The binder covers a broad surface of an auxin responsive protein from the grasses (Poaceae): an N-terminal tail and helix, a hydrophobic patch where strands meet helices, and several glutamates nearby. It is an 88-residue minibinder that meets this surface with strands, loops and a helix. All structures and binding effects described here come from computation, and none has been measured.

Target sequence: MAKKIAPAANLKQILRRCSSLGRRQQQQGAVPRGHFPVYVGESRRRYVVPIACLEHPDFLVLLRKAEEEFGFEHDAVITLPCHEADFEALLAALTA

Starting binder: MSIYIVVNFEFKDEDGEENDGILIFNVQRQRLYVIVDGQEPYVLDGSDKLDLTEEEAKEYAEEIMEEIKEVFEELGIKLKDMKIIEVN

Predicted complex (target, then binder):
Amino acid sequence: MAKKIAPAANLKQILRRCSSLGRRQQQQGAVPRGHFPVYVGESRRRYVVPIACLEHPDFLVLLRKAEEEFGFEHDAVITLPCHEADFEALLAALTA
Amino acid sequence: MSIYIVVNFEFKDEDGEENDGILIFNVQRQRLYVIVDGQEPYVLDGSDKLDLTEEEAKEYAEEIMEEIKEVFEELGIKLKDMKIIEVN
């Protein structure tokens, strides 16, 4: 039986770490401010997308599918299980 | 159906620079994402998926939203927006 977590302490730890590290962990390959990378499809093609995409339900559908397919493993890389053409159509709709 | 808590926030890092971030919590899977400018995503996995009714999940989401607000107030982090998004 699963147990509810106590996120406040963990969240405090994460946010203190974010404040301490600042921008030192910015990925090589010039990720613009307000953006983050995702990897799409079988080829794992890299896209750099606005953080605001995460506010959109259609993007969260993809995130949910990734959670279901890949499980609960700790991973600093977000991989989305969709075709590149479908992802590009979504991005065009979100950024139009 | 999955319920996500989505929070936009701002904070000032140790160098004095303002940074934007987004916090996402999948209520049923208890998975927390924290994504901020210039950093790799922070992901905290909860235990196994919770077996909650829709009403229980919404009540839990409200409890978590209050905890997040309290943490942000304690740490001086500006809450820009906080909402629940339901994903079918």

## Trial 1: Asp48

Asp48→Glu lengthens a binder loop residue that rests against target Ala2. The model says the swap leaves binding about as strong, so it is not kept. Glu48 finds no stable partner, suggesting that the old contact matters little.

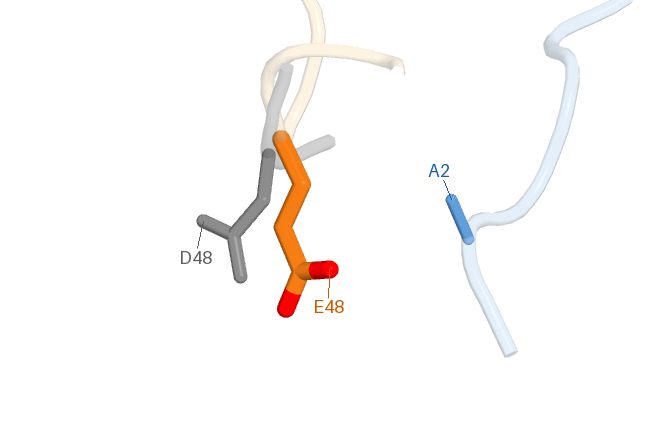
Asp48→Glu beside target Ala2, with the old side chain gray, the new one orange and the target blue. Throughout, dashed lines are the polar contacts of just the one model drawn; a bond that most other predictions lack is treated as absent in the text.

## Trial 2: Glu14

Glu14→Met changes a loop residue that touches target Ser20 and hydrogen-bonds, backbone to backbone, with target Ser19. Predicted affinity comes out even with the starting design, which stays. Methionine keeps both contacts, probably because they depend little on the side chain.

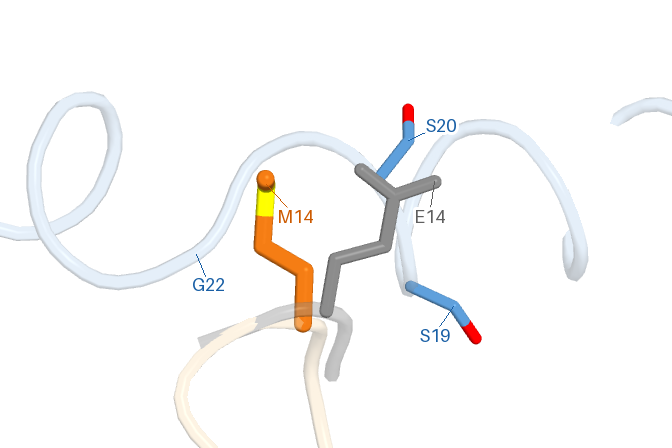
Glu14→Met with target Ser19, Ser20 and Gly22.

## Trial 3: Lys12 and Asp13

Lys12→Arg and Asp13→Gly alter the binder's first strand, where the lysine grazes target Ser19 and the aspartate lies against target Ser19 and Gly22. The prediction is essentially unchanged affinity, and neither is kept. Both new residues only brush the serine, so the aspartate's packing looks dispensable in this pairing.

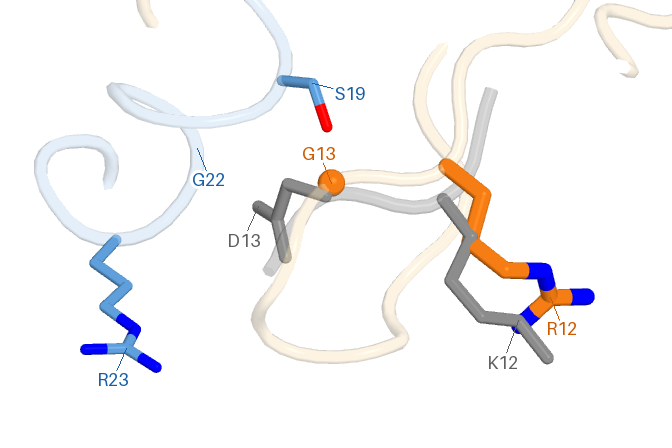
Lys12→Arg and Asp13→Gly near target Ser19, Gly22 and Arg23.

## Trial 4: Ile35 and Asp37

Ile35→Val trims a third-strand residue touching target Phe36 and Ile51, while Asp37→Glu extends a loop residue hydrogen-bonded to the target's Gly34 backbone. Modelled binding rises, and this becomes the best design so far.

Val35 sits against target Phe36 and Leu54. Glu37 keeps the hydrogen bond and adds packing against target Gly34 and Ile51, and binder Gly38 gains a backbone bond to target His35. The longer acid may cover what the smaller valine vacates, though neither swap is tested alone.

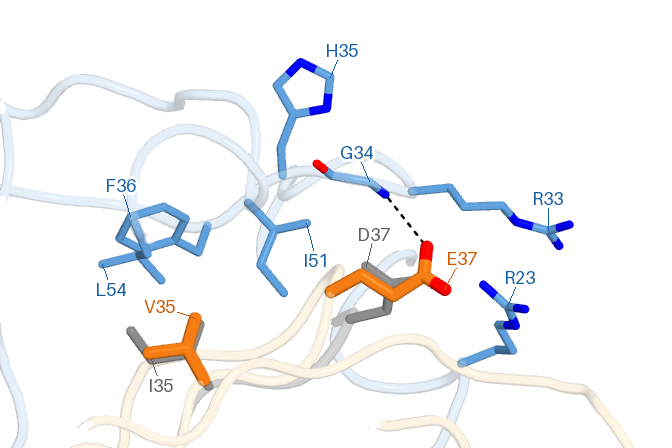
Ile35→Val and Asp37→Glu among target Gly34, His35, Phe36, Ile51 and Leu54.

## Trial 5: Gln39 and Leu75

Gln39→Lys replaces a loop amide that bonds to the target's Cys18 backbone and touches its Cys18, Leu21 and Gln25. Leu75→Asn replaces a helix residue lying against target Lys12 and Leu15. In predicted binding, the pair underperforms the best design so far and is dropped. Both new residues make only glancing contacts, so either the lost hydrogen bond or the lost packing could be responsible.

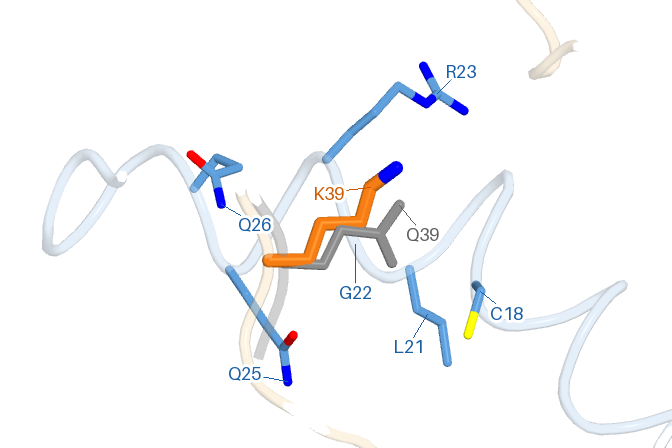
Gln39→Lys with target Cys18, Leu21, Gly22 and Gln25.

## Trial 6: Ser2 and Ile68

Ser2→Glu changes a strand residue that skims target Arg64, and Ile68→Lys a helix residue that skims target Leu11. This binder is predicted to be weaker and is set aside. Both contacts become closer, but Glu2 approaches target Glu67 and Glu68, and Lys68 brings a charge to a hydrophobic surface. Either mismatch could outweigh the salt bridges binder Arg29 gains with those glutamates.

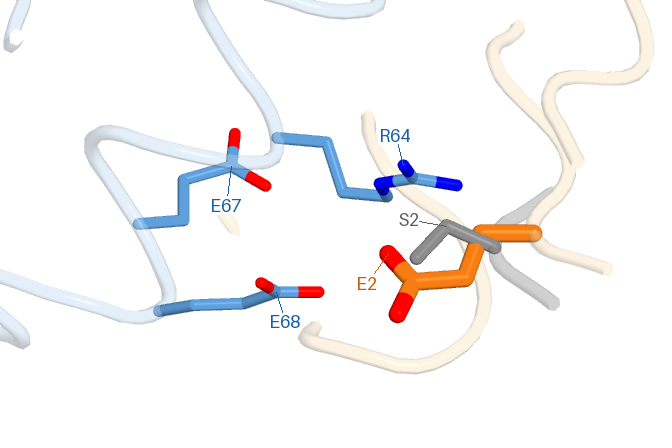
Ser2→Glu near target Arg64, Glu67 and Glu68.

## Trial 7: Gln39 and Glu67

Gln39→Lys again replaces the amide bonded to target Cys18, now with Glu67→Asn in the binder's helix, where the glutamate touches target Pro7. The model says the pair weakens the interface, so it is discarded. Lys39 meets target Gly22 and Gln25 without the hydrogen bond, and Asn67 merely grazes target Ala8. Both Lys39 variants point toward a need for glutamine, without isolating it.

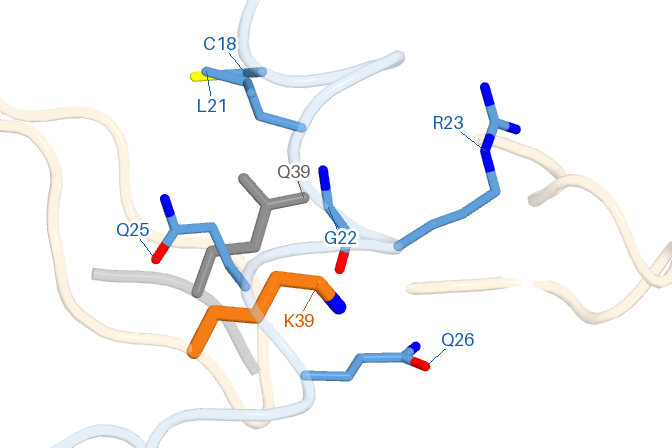
Gln39→Lys beside target Cys18, Gly22 and Gln25.

## Trial 8: Asn8

Asn8→Lys changes a first-strand residue hydrogen-bonded to target Glu55. Computed affinity comes out ahead of the best design so far, and Lys8 is carried forward with Val35 and Glu37. The lysine lies against that glutamate and forms a salt bridge, while binder Asp81 no longer sits close to it. Better charge pairing is the likely gain.

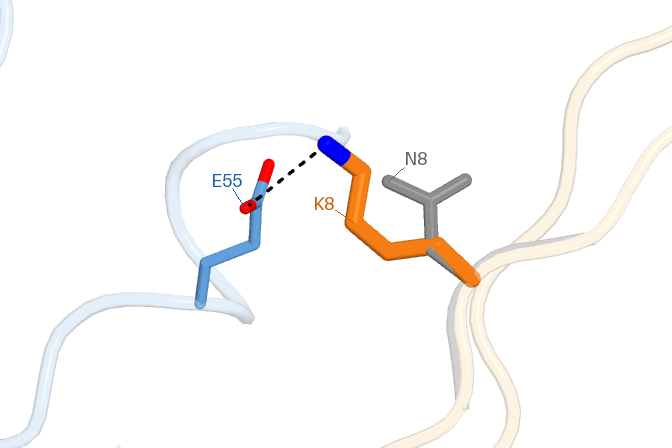
Asn8→Lys with target Glu55.

## Trial 9: Tyr33

Tyr33→Leu replaces a third-strand residue that contacts target Leu63 and Ile78 and hydrogen-bonds to target Glu67. The predicted outcome is a large loss of affinity, so tyrosine stays. Leucine retains both hydrophobic partners but cannot make the bond, suggesting that the hydroxyl, perhaps with the ring's shape, is important.

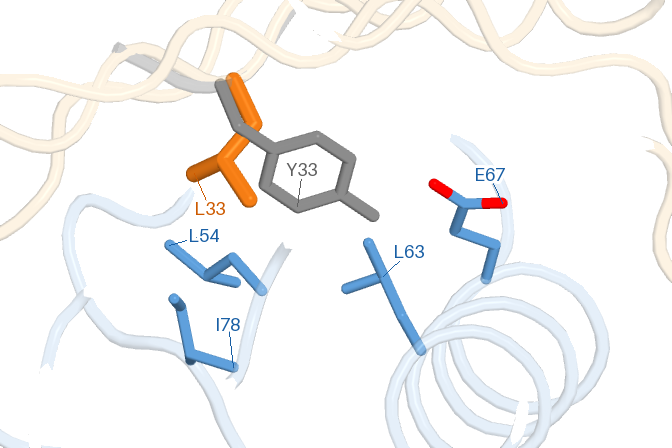
Tyr33→Leu among target Leu54, Leu63, Glu67 and Ile78.

## Trial 10: Pro41

Pro41→Met alters a loop residue nestled against target Pro37 and Ile78. Binding drops in the model, and proline is retained. Methionine keeps target Ile78 but trades Pro37 for Phe36, and binder Glu40 loses its backbone bond to target Gln25. Proline's rigidity may hold this loop in register.

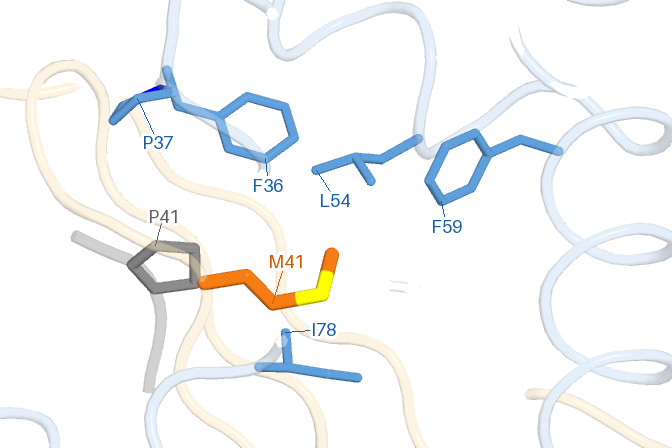
Pro41→Met with target Phe36, Pro37 and Ile78.

## Trial 11: Phe72

Phe72→His changes a helix residue resting on target Leu15. The variant's predicted binding falls short of the best design so far, and it is not kept. Histidine scarcely reaches the leucine, which probably prefers a larger, nonpolar ring.

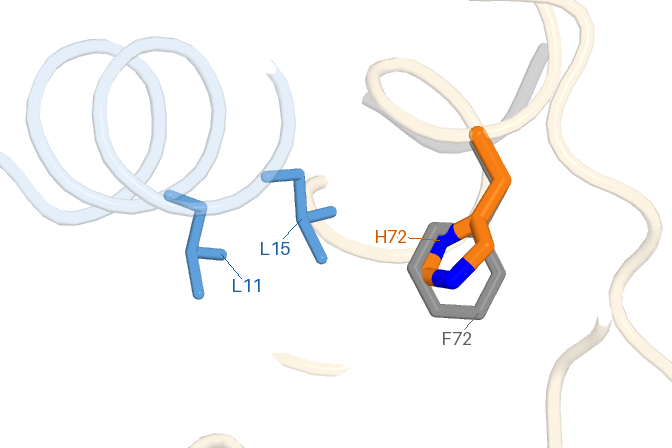
Phe72→His near target Leu11 and Leu15.

## Trial 12: Val71 and Phe72

Val71→Leu and Phe72→Leu change helix neighbors, the first touching target Ala8, Leu11 and Lys12, the second target Leu15. The result is a weaker predicted binder, also dropped. Leu71 loses the alanine, and Leu72 hardly meets target Leu15. Hydrophobicity alone seems insufficient here, though the two effects cannot be separated.

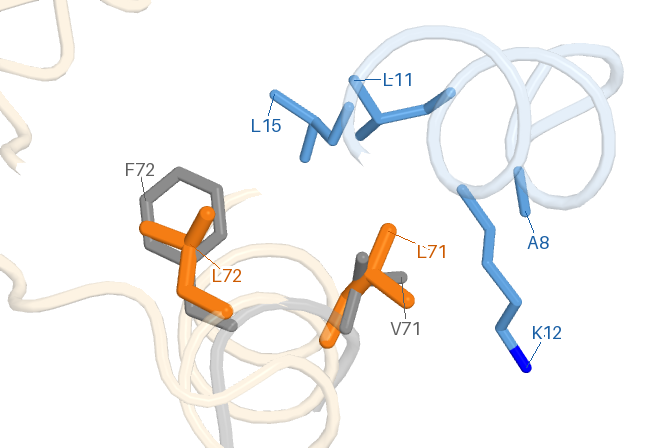
Val71→Leu and Phe72→Leu with target Ala8, Leu11, Lys12 and Leu15.

## Trial 13: Gln30

Gln30→Tyr replaces a third-strand amide that bonds to the backbone of target Lys3 and Ile5 and lies against target Lys4 and Ile5. The model says the interface weakens, so glutamine remains. Tyrosine keeps only the isoleucine packing, and losing the hydrogen bonds probably loosens the target's tail.

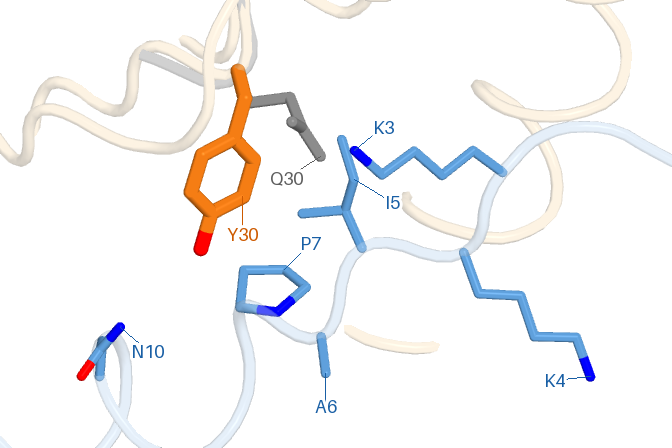
Gln30→Tyr beside target Lys3, Lys4 and Ile5.

## Trial 14: Gln30 and Lys83

Gln30→His changes the same tail-binding residue, alongside Lys83→Phe in the last strand, where lysine brushes target Glu55. Predicted affinity comes out behind the best design so far, and neither is kept. His30 touches target Lys4 and Ile5 without the backbone bonds, while Phe83 remains peripheral. Those missing bonds are the likelier cause, although this pair cannot prove it.

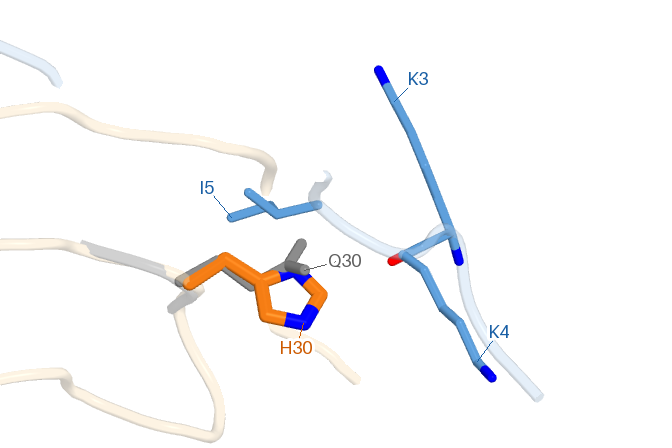
Gln30→His with target Lys3, Lys4 and Ile5.

## Trial 15: Phe11

Phe11→Met replaces a first-strand ring lying on target Cys18 and Ser19. A loss of affinity is predicted, and phenylalanine stays. Methionine keeps both partners and adds target Leu15, so its own contacts do not explain the result.

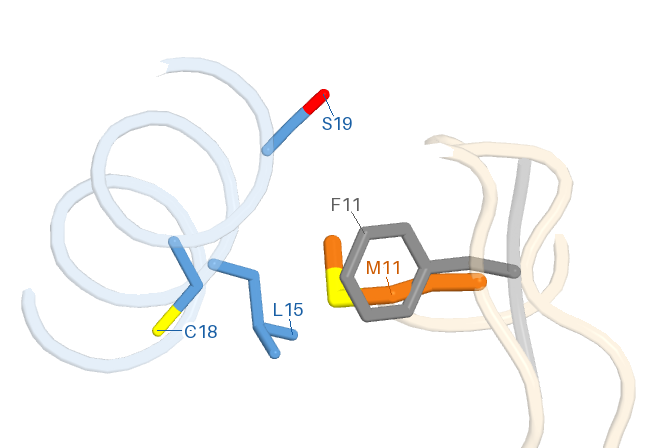
Phe11→Met near target Leu15, Cys18 and Ser19.

## Trial 16: Pro41

Pro41→Ile puts a branched side chain where proline meets target Pro37 and Ile78. Modelled binding drops sharply, and the swap is rejected. Like methionine, isoleucine shifts from target Pro37 to Phe36, and binder Glu40 loses its bond to target Gln25. Loop geometry is again the likely cause, perhaps aggravated by branching close to the backbone.

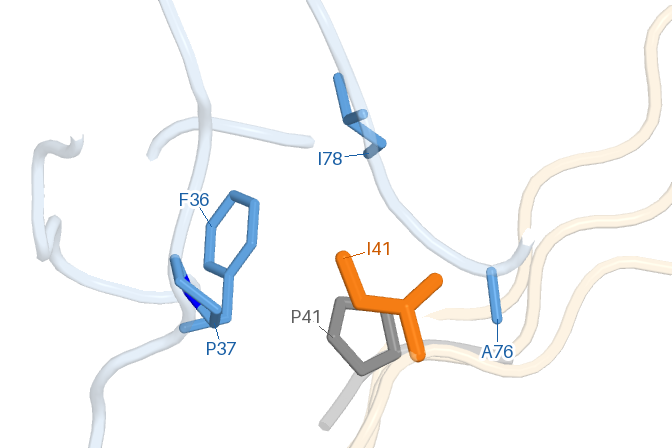
Pro41→Ile with target Phe36, Pro37, Ala76 and Ile78.

## Trial 17: Gln30 and Glu37

Gln30→Lys replaces the amide bonded to the target's tail. Glu37→Asn shortens a loop residue that hydrogen-bonds with target Gln26 and Gly34 and touches target Ile51. Predicted binding falls far below the best design so far, which stands. Lys30 keeps only packing on target Ile5, and Asn37 makes only faint contacts. Releasing two anchors together may explain the size of the loss.

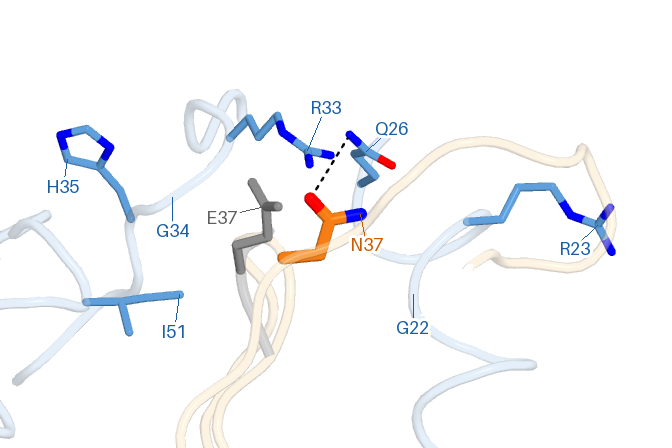
Glu37→Asn near target Gln26, Gly34 and Ile51.

## The best design overall

The design from trial 8, carrying Asn8→Lys, Ile35→Val and Asp37→Glu, is the best overall. It is predicted to bind far better than the start, and its interface is modelled with confidence.

Final binder: MSIYIVVKFEFKDEDGEENDGILIFNVQRQRLYVVVEGQEPYVLDGSDKLDLTEEEAKEYAEEIMEEIKEVFEELGIKLKDMKIIEVN

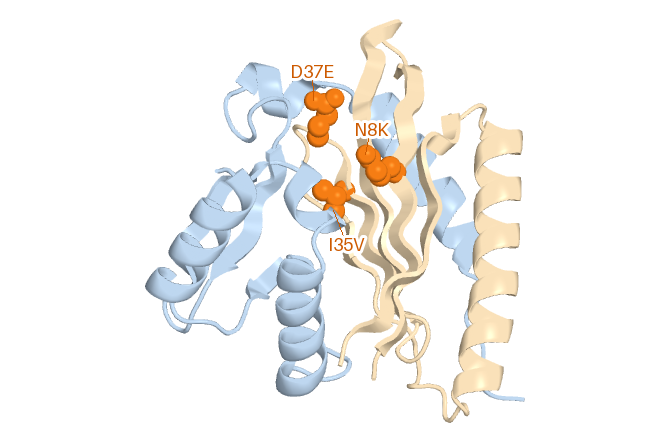
The final complex, with the target pale blue, the binder pale orange, and binder Lys8, Val35 and Glu37 as orange spheres.

## What this target wants

The predictions favor a positive side chain at binder position 8, facing target Glu55, and valine at 35 together with glutamate at 37, covering target Gly34, Phe36, Ile51 and Leu54. They also favor specific hydrogen bonds: binder Gln30 to the backbone of the target's tail, Tyr33 to target Glu67 and, less certainly, Gln39 to the target's Cys18 backbone. Proline suits the binder's loop at 41, and phenylalanines at 11 and 72 suit the target's N-terminal helix.

The swaps tried at binder positions 12, 13, 14 and 48 make little computed difference. The predictions argue against substituting aliphatic side chains for Tyr33 or Pro41, giving up Gln30's amide, or replacing either phenylalanine. On the weaker evidence of paired swaps, they also discourage an acid near target Glu67 and Glu68, and polar side chains facing target Leu11 and Leu15.